Interviewer: What surface of the target does the binder cover?

Designer: The target is the crossover junction endodeoxyribonuclease RuvC from Planctomycetota. The binder, a 65-residue miniprotein, covers an exposed strand edge, an acidic helix beside it and a nearby loop. Every structure and outcome here is a model's prediction, and none is a laboratory measurement.

Interviewer: The target sequence is MCGVDPGLRQTGYGVIIVDDEEDTVRVLDAGVVRCSRGEALSLRLAELAGGFSEVLDDHRVELVAVEEIYSHYSRPRTAILMAHARGVILLEAAQRDIRVIHLPATSVKRHVTGNGRANKEQMQRAVADLLKLNRIPEPPDVADALAIALCAACVVRQPARLALTDNDQLLSH

The starting binder, our first parent, is MTLYELARLFFEAILKRYPGGRIRLERAIELNDKIAQFAFTLYRANGREVERSFVVTEEDEERLQ

In silico complex, binder last:
């Protein structure tokens, strides 16, 4: 599954695989796609689409996770430009029949750190700990994307497992 | 294969995708003994520059060949 941190200047991505048998998570890929500075918006989005599509195809990605857009921005123009990048991510996933999920930022923080109001350093440390890394990935956008992927792995697994456990216990009368 | 050898295979694959392109390695960071992160600039034949980064793991051998 692939977590994505969309951005006009650079987009972070993190690809993980979940081993249900060993209850472990491994990194398959992680990095950034940066757009050329000074280019028109349409060309920057095309560069993002090209770079991100290669990630999806190279790893046979089955799920893309993104953070929910927060609707209360103090700078509407910046939010609109970020939404363009996010739209490209959604389009590339949809064209490949890849499932997309949207995660609240507080859920990502809570899953990764146990604290829904964790700061950036706490998030980076928790990501490194969960993935057994000796160094924090660079730039911070990479750790943010991996955190989104880790939250997605939890959300997708926990609802199904919890539902089966609850039903089985109820039926054991 | 070593992580460095796997990264070389990634760069070769990128150059095949972008005929006439050139790559400059910007950074290499060992994240642990099994994972390394590489940052690079791709100079495309159309004159554009794209900065990207990726990781390789010991398990990438089949994917990158």
């Amino acid at each position: 599954m692939c977590g994505v941190d969309p951005g006009l200047r650079q987009t972070g991505y993190g690809v993980i695989i979940v081993d249900d048998e060993e209850d472990t998570v491994r990194v398959l890929d992680a990095g950034v796609v940066r757009c050329s500075r000074g280019e028109a918006l349409s060309l920057r989005l095309a560069e993002l689409a090209g770079g991100f599509s290669e990630v999806l195809d190279d790893h046979r990605v089955e799920l893309v996770a993104v953070e929910e857009i927060y609707s209360h921005y103090s700078r509407p123009r910046t939010a609109i430009l970020m939404a363009h990048a996010r739209g490209v991510i959604l389009l590339e996933a949809a064209q490949r029949d890849i499932r997309v999920i949207h995660l609240p930022a507080t859920s990502v923080k809570r899953h990764v750190t146990g604290n829904g109001r964790a700061n950036k350093e706490q998030m980076q440390r928790a990501v490194a700990d969960l993935l057994k890394l000796n160094r924090i990935p660079e730039p911070p956008d990479v750790a943010d994307a991996l955190a989104i992927a880790l939250c997605a792995a939890c959300v997708v697994r926990q609802p199904a497992r919890l539902a089966l456990t609850d039903n089985d216990q109820l039926l054991s009368h | 294969m070593t992580l460095y050898e796997l990264a070389r295979l990634f760069f070769e694959a990128i150059l095949k995708r972008y005929p006439g392109g050139r790559i400059r390695l910007e950074r290499a960071i060992e994240l642990n003994d099994k994972i390394a992160q590489f940052a690079f600039t791709l100079y495309r034949a159309n004159g554009r520059e794209v900065e990207r980064s990726f990781v390789v793991t010991e398990e990438d051998e089949e994917r990158l060949q």

What happens with the swaps R17F and I29M?

Designer: R17, in the binder's first helix, forms salt bridges with target E54 and D58. I29, in its first strand, rests against target E138. The design ranks far lower, and the model cannot place it reliably. Losing the charge pairing is a plausible cause, though either swap could contribute.

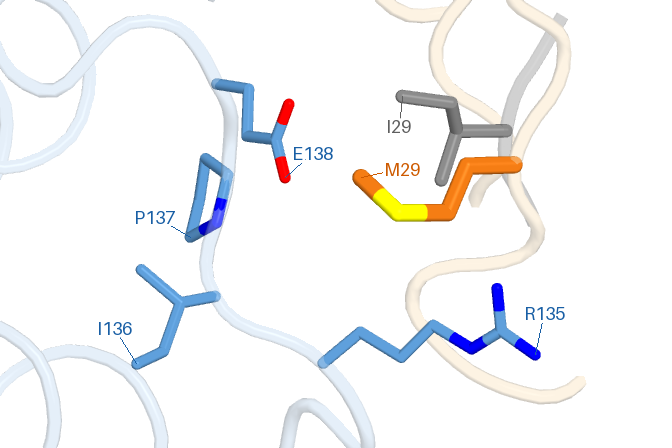
I29M near target R135 to E138, with the old side chain gray, the new one orange and target residues blue. Dashes in these pictures mark polar contacts in a single prediction; the text counts only contacts that most of the models share.

Interviewer: What about F54Y with V55Y, in the binder's third strand?

Designer: F54 only grazes target Y13 and D29 to G31. V55 sits against target D29 and A30 and hydrogen-bonds to both through its backbone. Predicted affinity decreases sharply, and the binding mode becomes uncertain. The larger rings may crowd the paired strands.

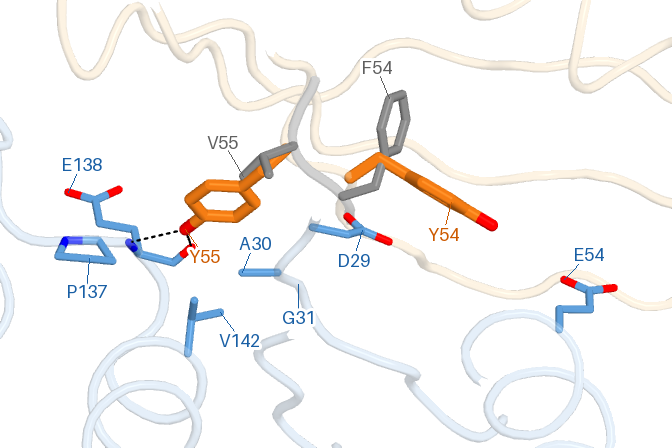
F54Y and V55Y around target D29, A30 and G31.

Interviewer: And E30P with V50I?

Designer: E30, in the first strand, brushes target R135, while V50, in the third, lightly meets target R34 and E47. This design ranks higher and becomes the parent. P30 still only brushes R135, but I50 now rests on E47. Isoleucine's extra carbon may improve the fit, or proline may stiffen the backbone; their effects cannot be separated.

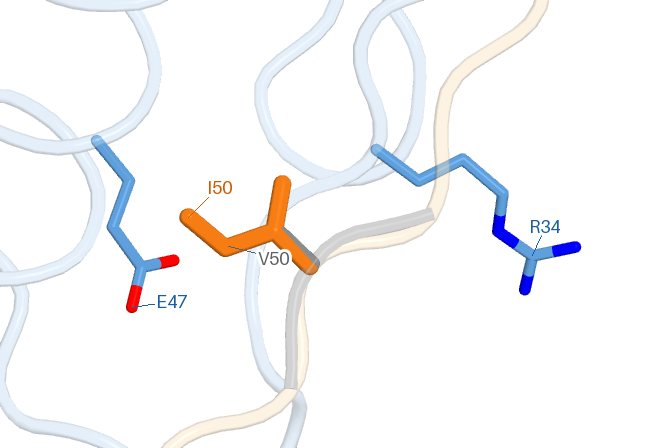
V50I beside target R34 and E47.

Interviewer: How does R48K fare?

Designer: In this parent, R48 on the third strand forms salt bridges with target E39 and E47 and lies against L43 and E47. The swap is predicted to diminish binding. Lysine hardly reaches L43 or E47, although binder R27 gains a salt bridge with target E138. Arginine's length and broad tip probably matter beyond its charge.

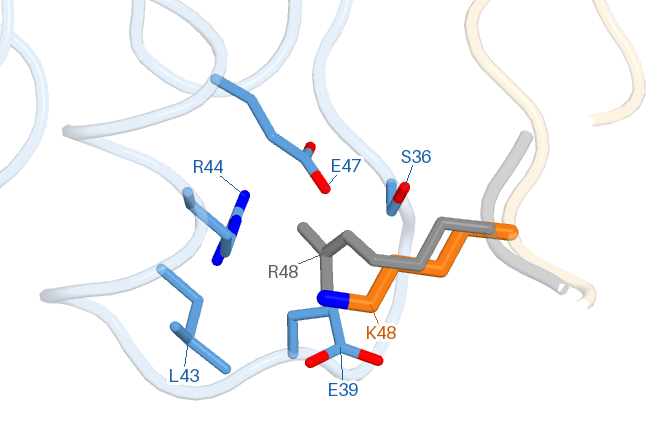
R48K near target E39, L43 and E47.

Interviewer: What does Q37R do?

Designer: Q37, in the second strand, hydrogen-bonds to the backbone of target E138. The design is much less likely to bind, by the model, which finds no dependable placement. Arginine may be too long to make that bond, even with an acidic residue close by.

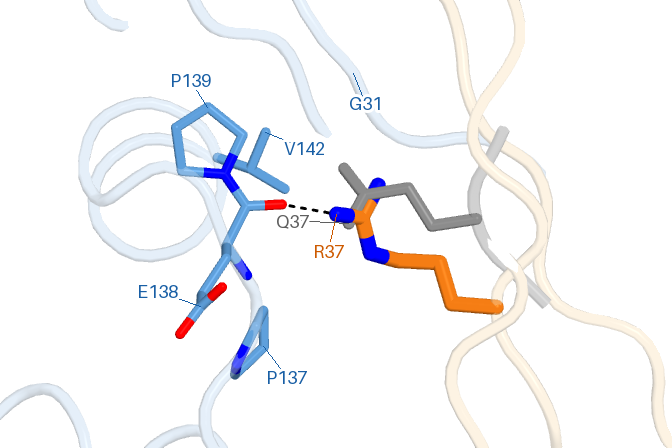
Q37R near target P137 and E138.

Interviewer: And V55R?

Designer: Valine here nestles against target D29 and A30, with backbone bonds to both. The design ranks far lower. R55 touches target V27 instead, and those bonds disappear. Binder L31 loses its hold on target R135 and P137, despite new contacts between L31 and target L133 and between R27 and target E138. A long side chain seems to disrupt the strand pairing.

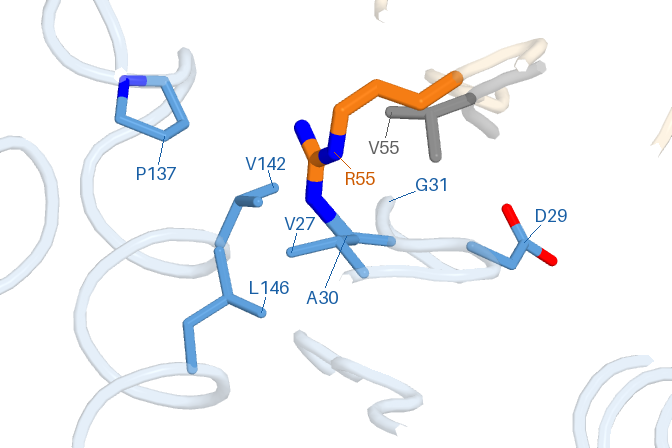
V55R among target V27, D29 and A30.

Interviewer: What comes of R52L?

Designer: R52, in the third strand, makes a salt bridge with target E54. Expect a much weaker binder, one the model cannot dock with confidence. Leucine offers nothing to pair with that acid, which probably explains the drop.

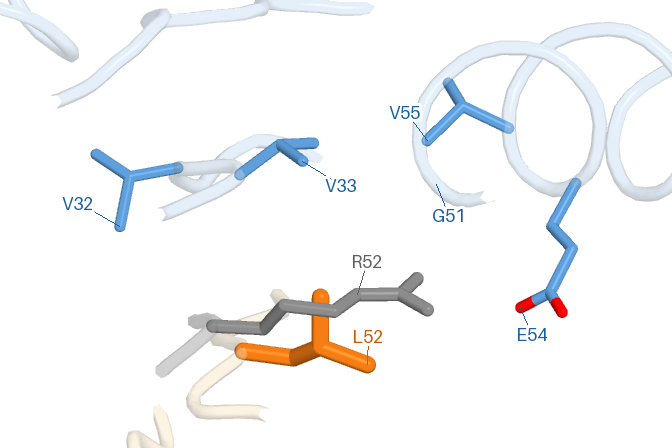
R52L near target V33 and E54.

Interviewer: Suppose R17Y comes with I29R?

Designer: R17 lies along target E54 and bridges to E54 and D58, while I29 leans on target R135 and E138. Predicted affinity decreases steeply, with no trustworthy arrangement of the complex. Tyrosine removes a charge facing the acidic helix, but this pair alone cannot show which swap is responsible.

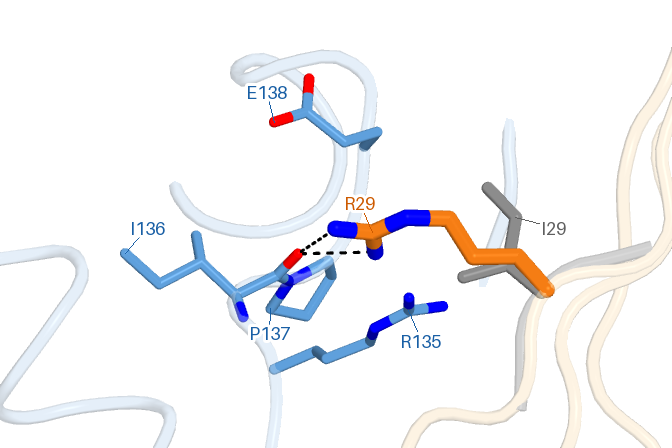
I29R near target R135, I136, P137 and E138.

Interviewer: And I29R alone?

Designer: It replaces the same isoleucine against target R135 and E138. The swap is predicted to boost binding, and this design becomes the parent. R29 keeps those contacts, adds a salt bridge with E138 and hydrogen-bonds to the backbone of target I136. Binder R27 also pairs with E138, P30 makes a backbone bond to R135, and L31 touches target L133. These gains apparently outweigh the nearby positive charge of R135, and they point to R17Y as the trouble in the previous design.

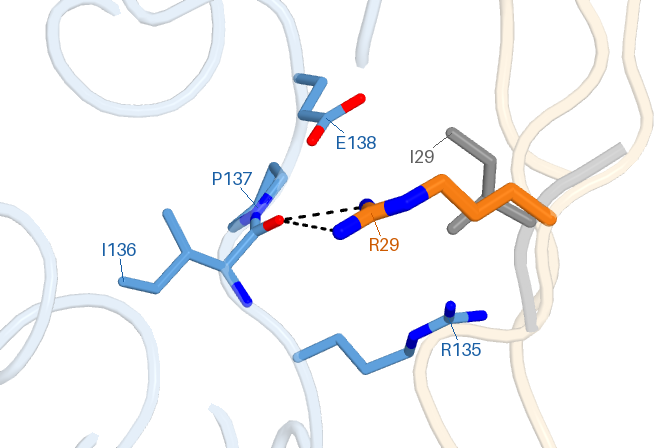
I29R alongside target R135, I136 and E138.

Interviewer: How does R52Q compare?

Designer: R52 here rests on target V33 and pairs with E54. The design ranks far below the parent, and its position on the target is unresolved. Glutamine is polar but neutral, so together with leucine it suggests a need for arginine's charge, reach or both.

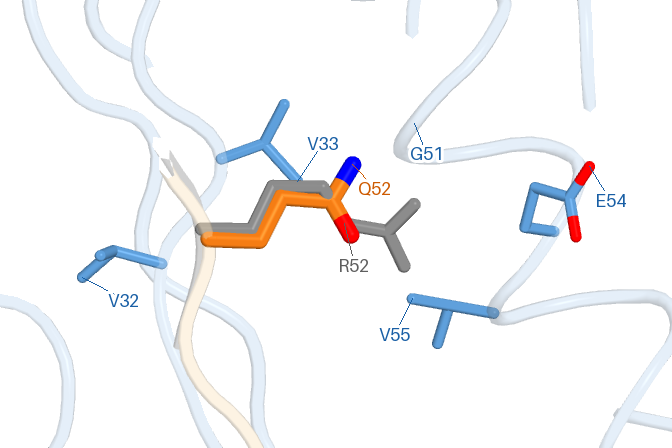
R52Q near target V33 and E54.

Interviewer: What about R17Y with A28S?

Designer: R17 has its salt bridges to target E54 and D58, and A28, in the first strand, has no lasting target contact. This is expected to be a far weaker binder. Y17 lies against E54 without the salt bridges, and S28 still makes no stable contact. Position 17 is the likelier cause, though an effect of serine on the fold is possible.

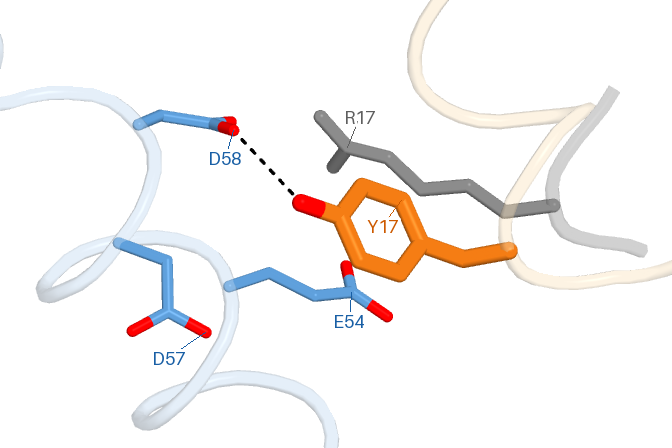
R17Y facing target E54, D57 and D58.

Interviewer: And R17K with I50A?

Designer: R17 bridges to target E54 and D58, while I50 only skims target R34 in this parent. By the model, binding becomes much less likely. K17 pairs with D58 alone, and A50 still skims R34. Binder Y18 no longer rests on E54, and P30 loses its bond to target R135. Lysine may be unable to span both acids, but the smaller residue at 50 could also contribute.

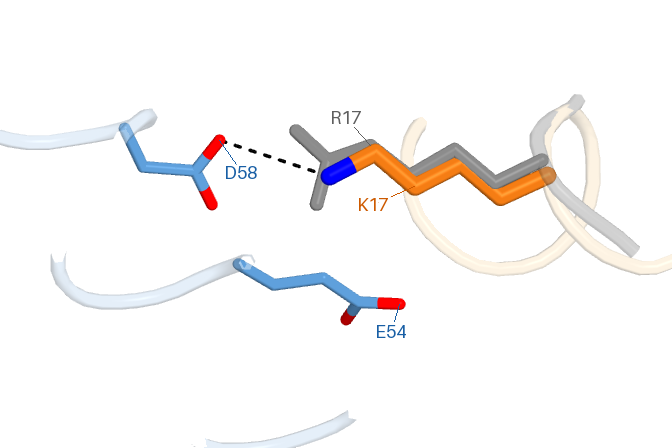
R17K facing target E54 and D58.

Interviewer: What does R17F do by itself?

Designer: It replaces the arginine paired with target E54 and D58. The design ranks far lower, with no reliable docking. This isolates position 17, where a nonpolar ring presumably leaves the acids without a partner. R17F could therefore account for the first design's result without any help from I29M.

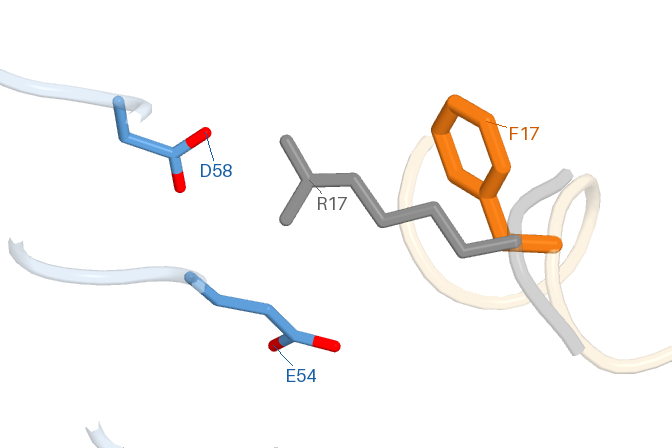
R17F facing target E54 and D58.

Interviewer: How about Y18F with R63S?

Designer: Y18, in the loop after the first helix, leans on target E54 and hydrogen-bonds to it. R63, in the second helix, lies against target H59. Predicted affinity decreases greatly, and the model settles on no convincing complex. Phenylalanine lacks the bonding hydroxyl and serine lacks arginine's reach, so either loss could matter.

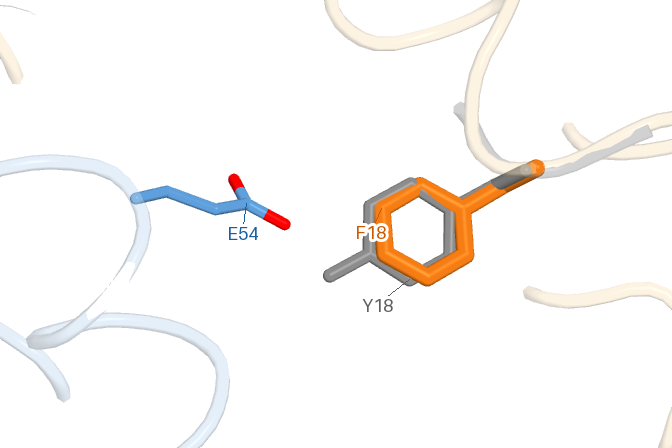
Y18F near target E54, with the variant laid onto the earlier design's pose.

Interviewer: And F10K?

Designer: F10, in the first helix, makes only glancing contact with target D58. The design is expected to be a stronger binder and becomes the parent. K10 forms a salt bridge with target D29, while binder I50 settles against target E47 and binder E59 against target L28. Lysine likely suits this acidic neighborhood better than a little-used ring.

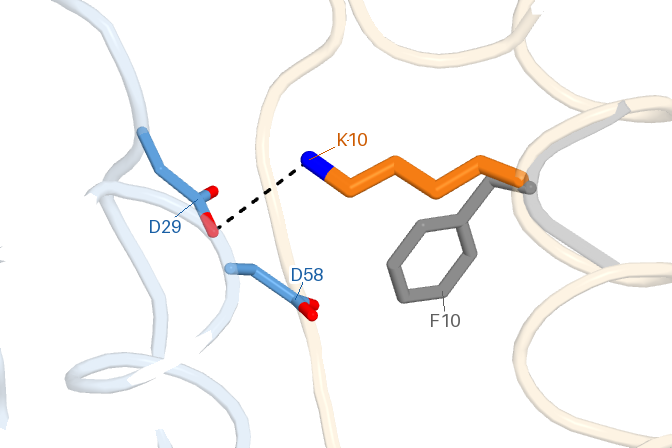
F10K near target D29 and D58.

Interviewer: What happens with F54A?

Designer: F54 sits at the fringe of target Y13, D29, A30 and G31. The design ranks about level with the parent, which stays. Alanine makes the same faint contacts, suggesting that the ring adds little. Binder R17 loses its salt bridge with target E54, and the contacts do not explain why that costs so little here.

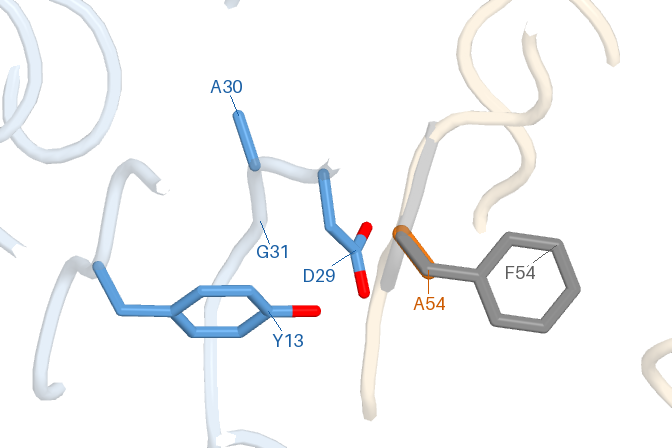
F54A near target Y13, D29, A30 and G31.

Interviewer: Which design is best overall?

Designer: The one carrying F10K, I29R, E30P and V50I. It ranks far higher than the start, and its predicted interface is confident. Its sequence is MTLYELARLKFEAILKRYPGGRIRLERARPLNDKIAQFAFTLYRANGREIERSFVVTEEDEERLQ

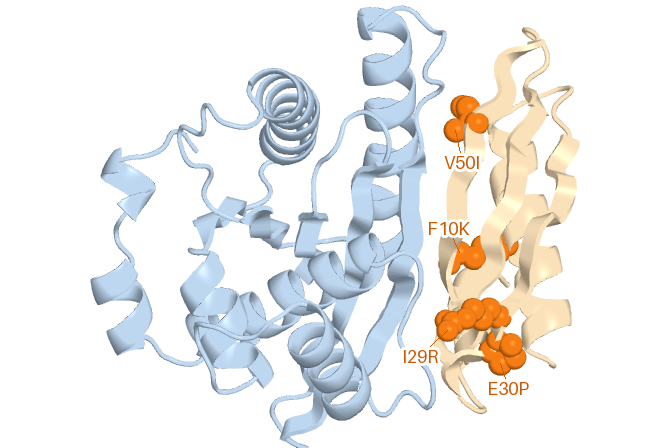
The final complex, with the target pale blue, the binder pale orange and side chains that differ from the start as orange spheres.

Interviewer: So what does this target want from a binder?

Designer: The predictions favor backbone pairing surrounded by well-placed positive charges. Binder E51, S53 and V55 pair with target R34, V32 and A30, while L31 pairs with the loop at N134 and R135. These stay unchanged in the best design, and position 55 appears to suit compact valine.

Facing the acidic helix, the model prefers arginine at binder positions 17 and 52 for target E54 and D58, and at 48 near target L43 and E47. Lysine at 10 serves target D29. At the loop around target E138, it favors arginine at 29 and glutamine at 37. Proline at 30 and isoleucine at 50 are supported only as a pair, as is keeping Y18 and R63. Position 54 tolerates alanine.

The predictions argue against aromatic rings at 17, neutral replacements at 52, lysine at 48, and arginine at 37 or 55. Positive charge seems to help only where the side chain reaches an acid without disturbing the backbone bonds.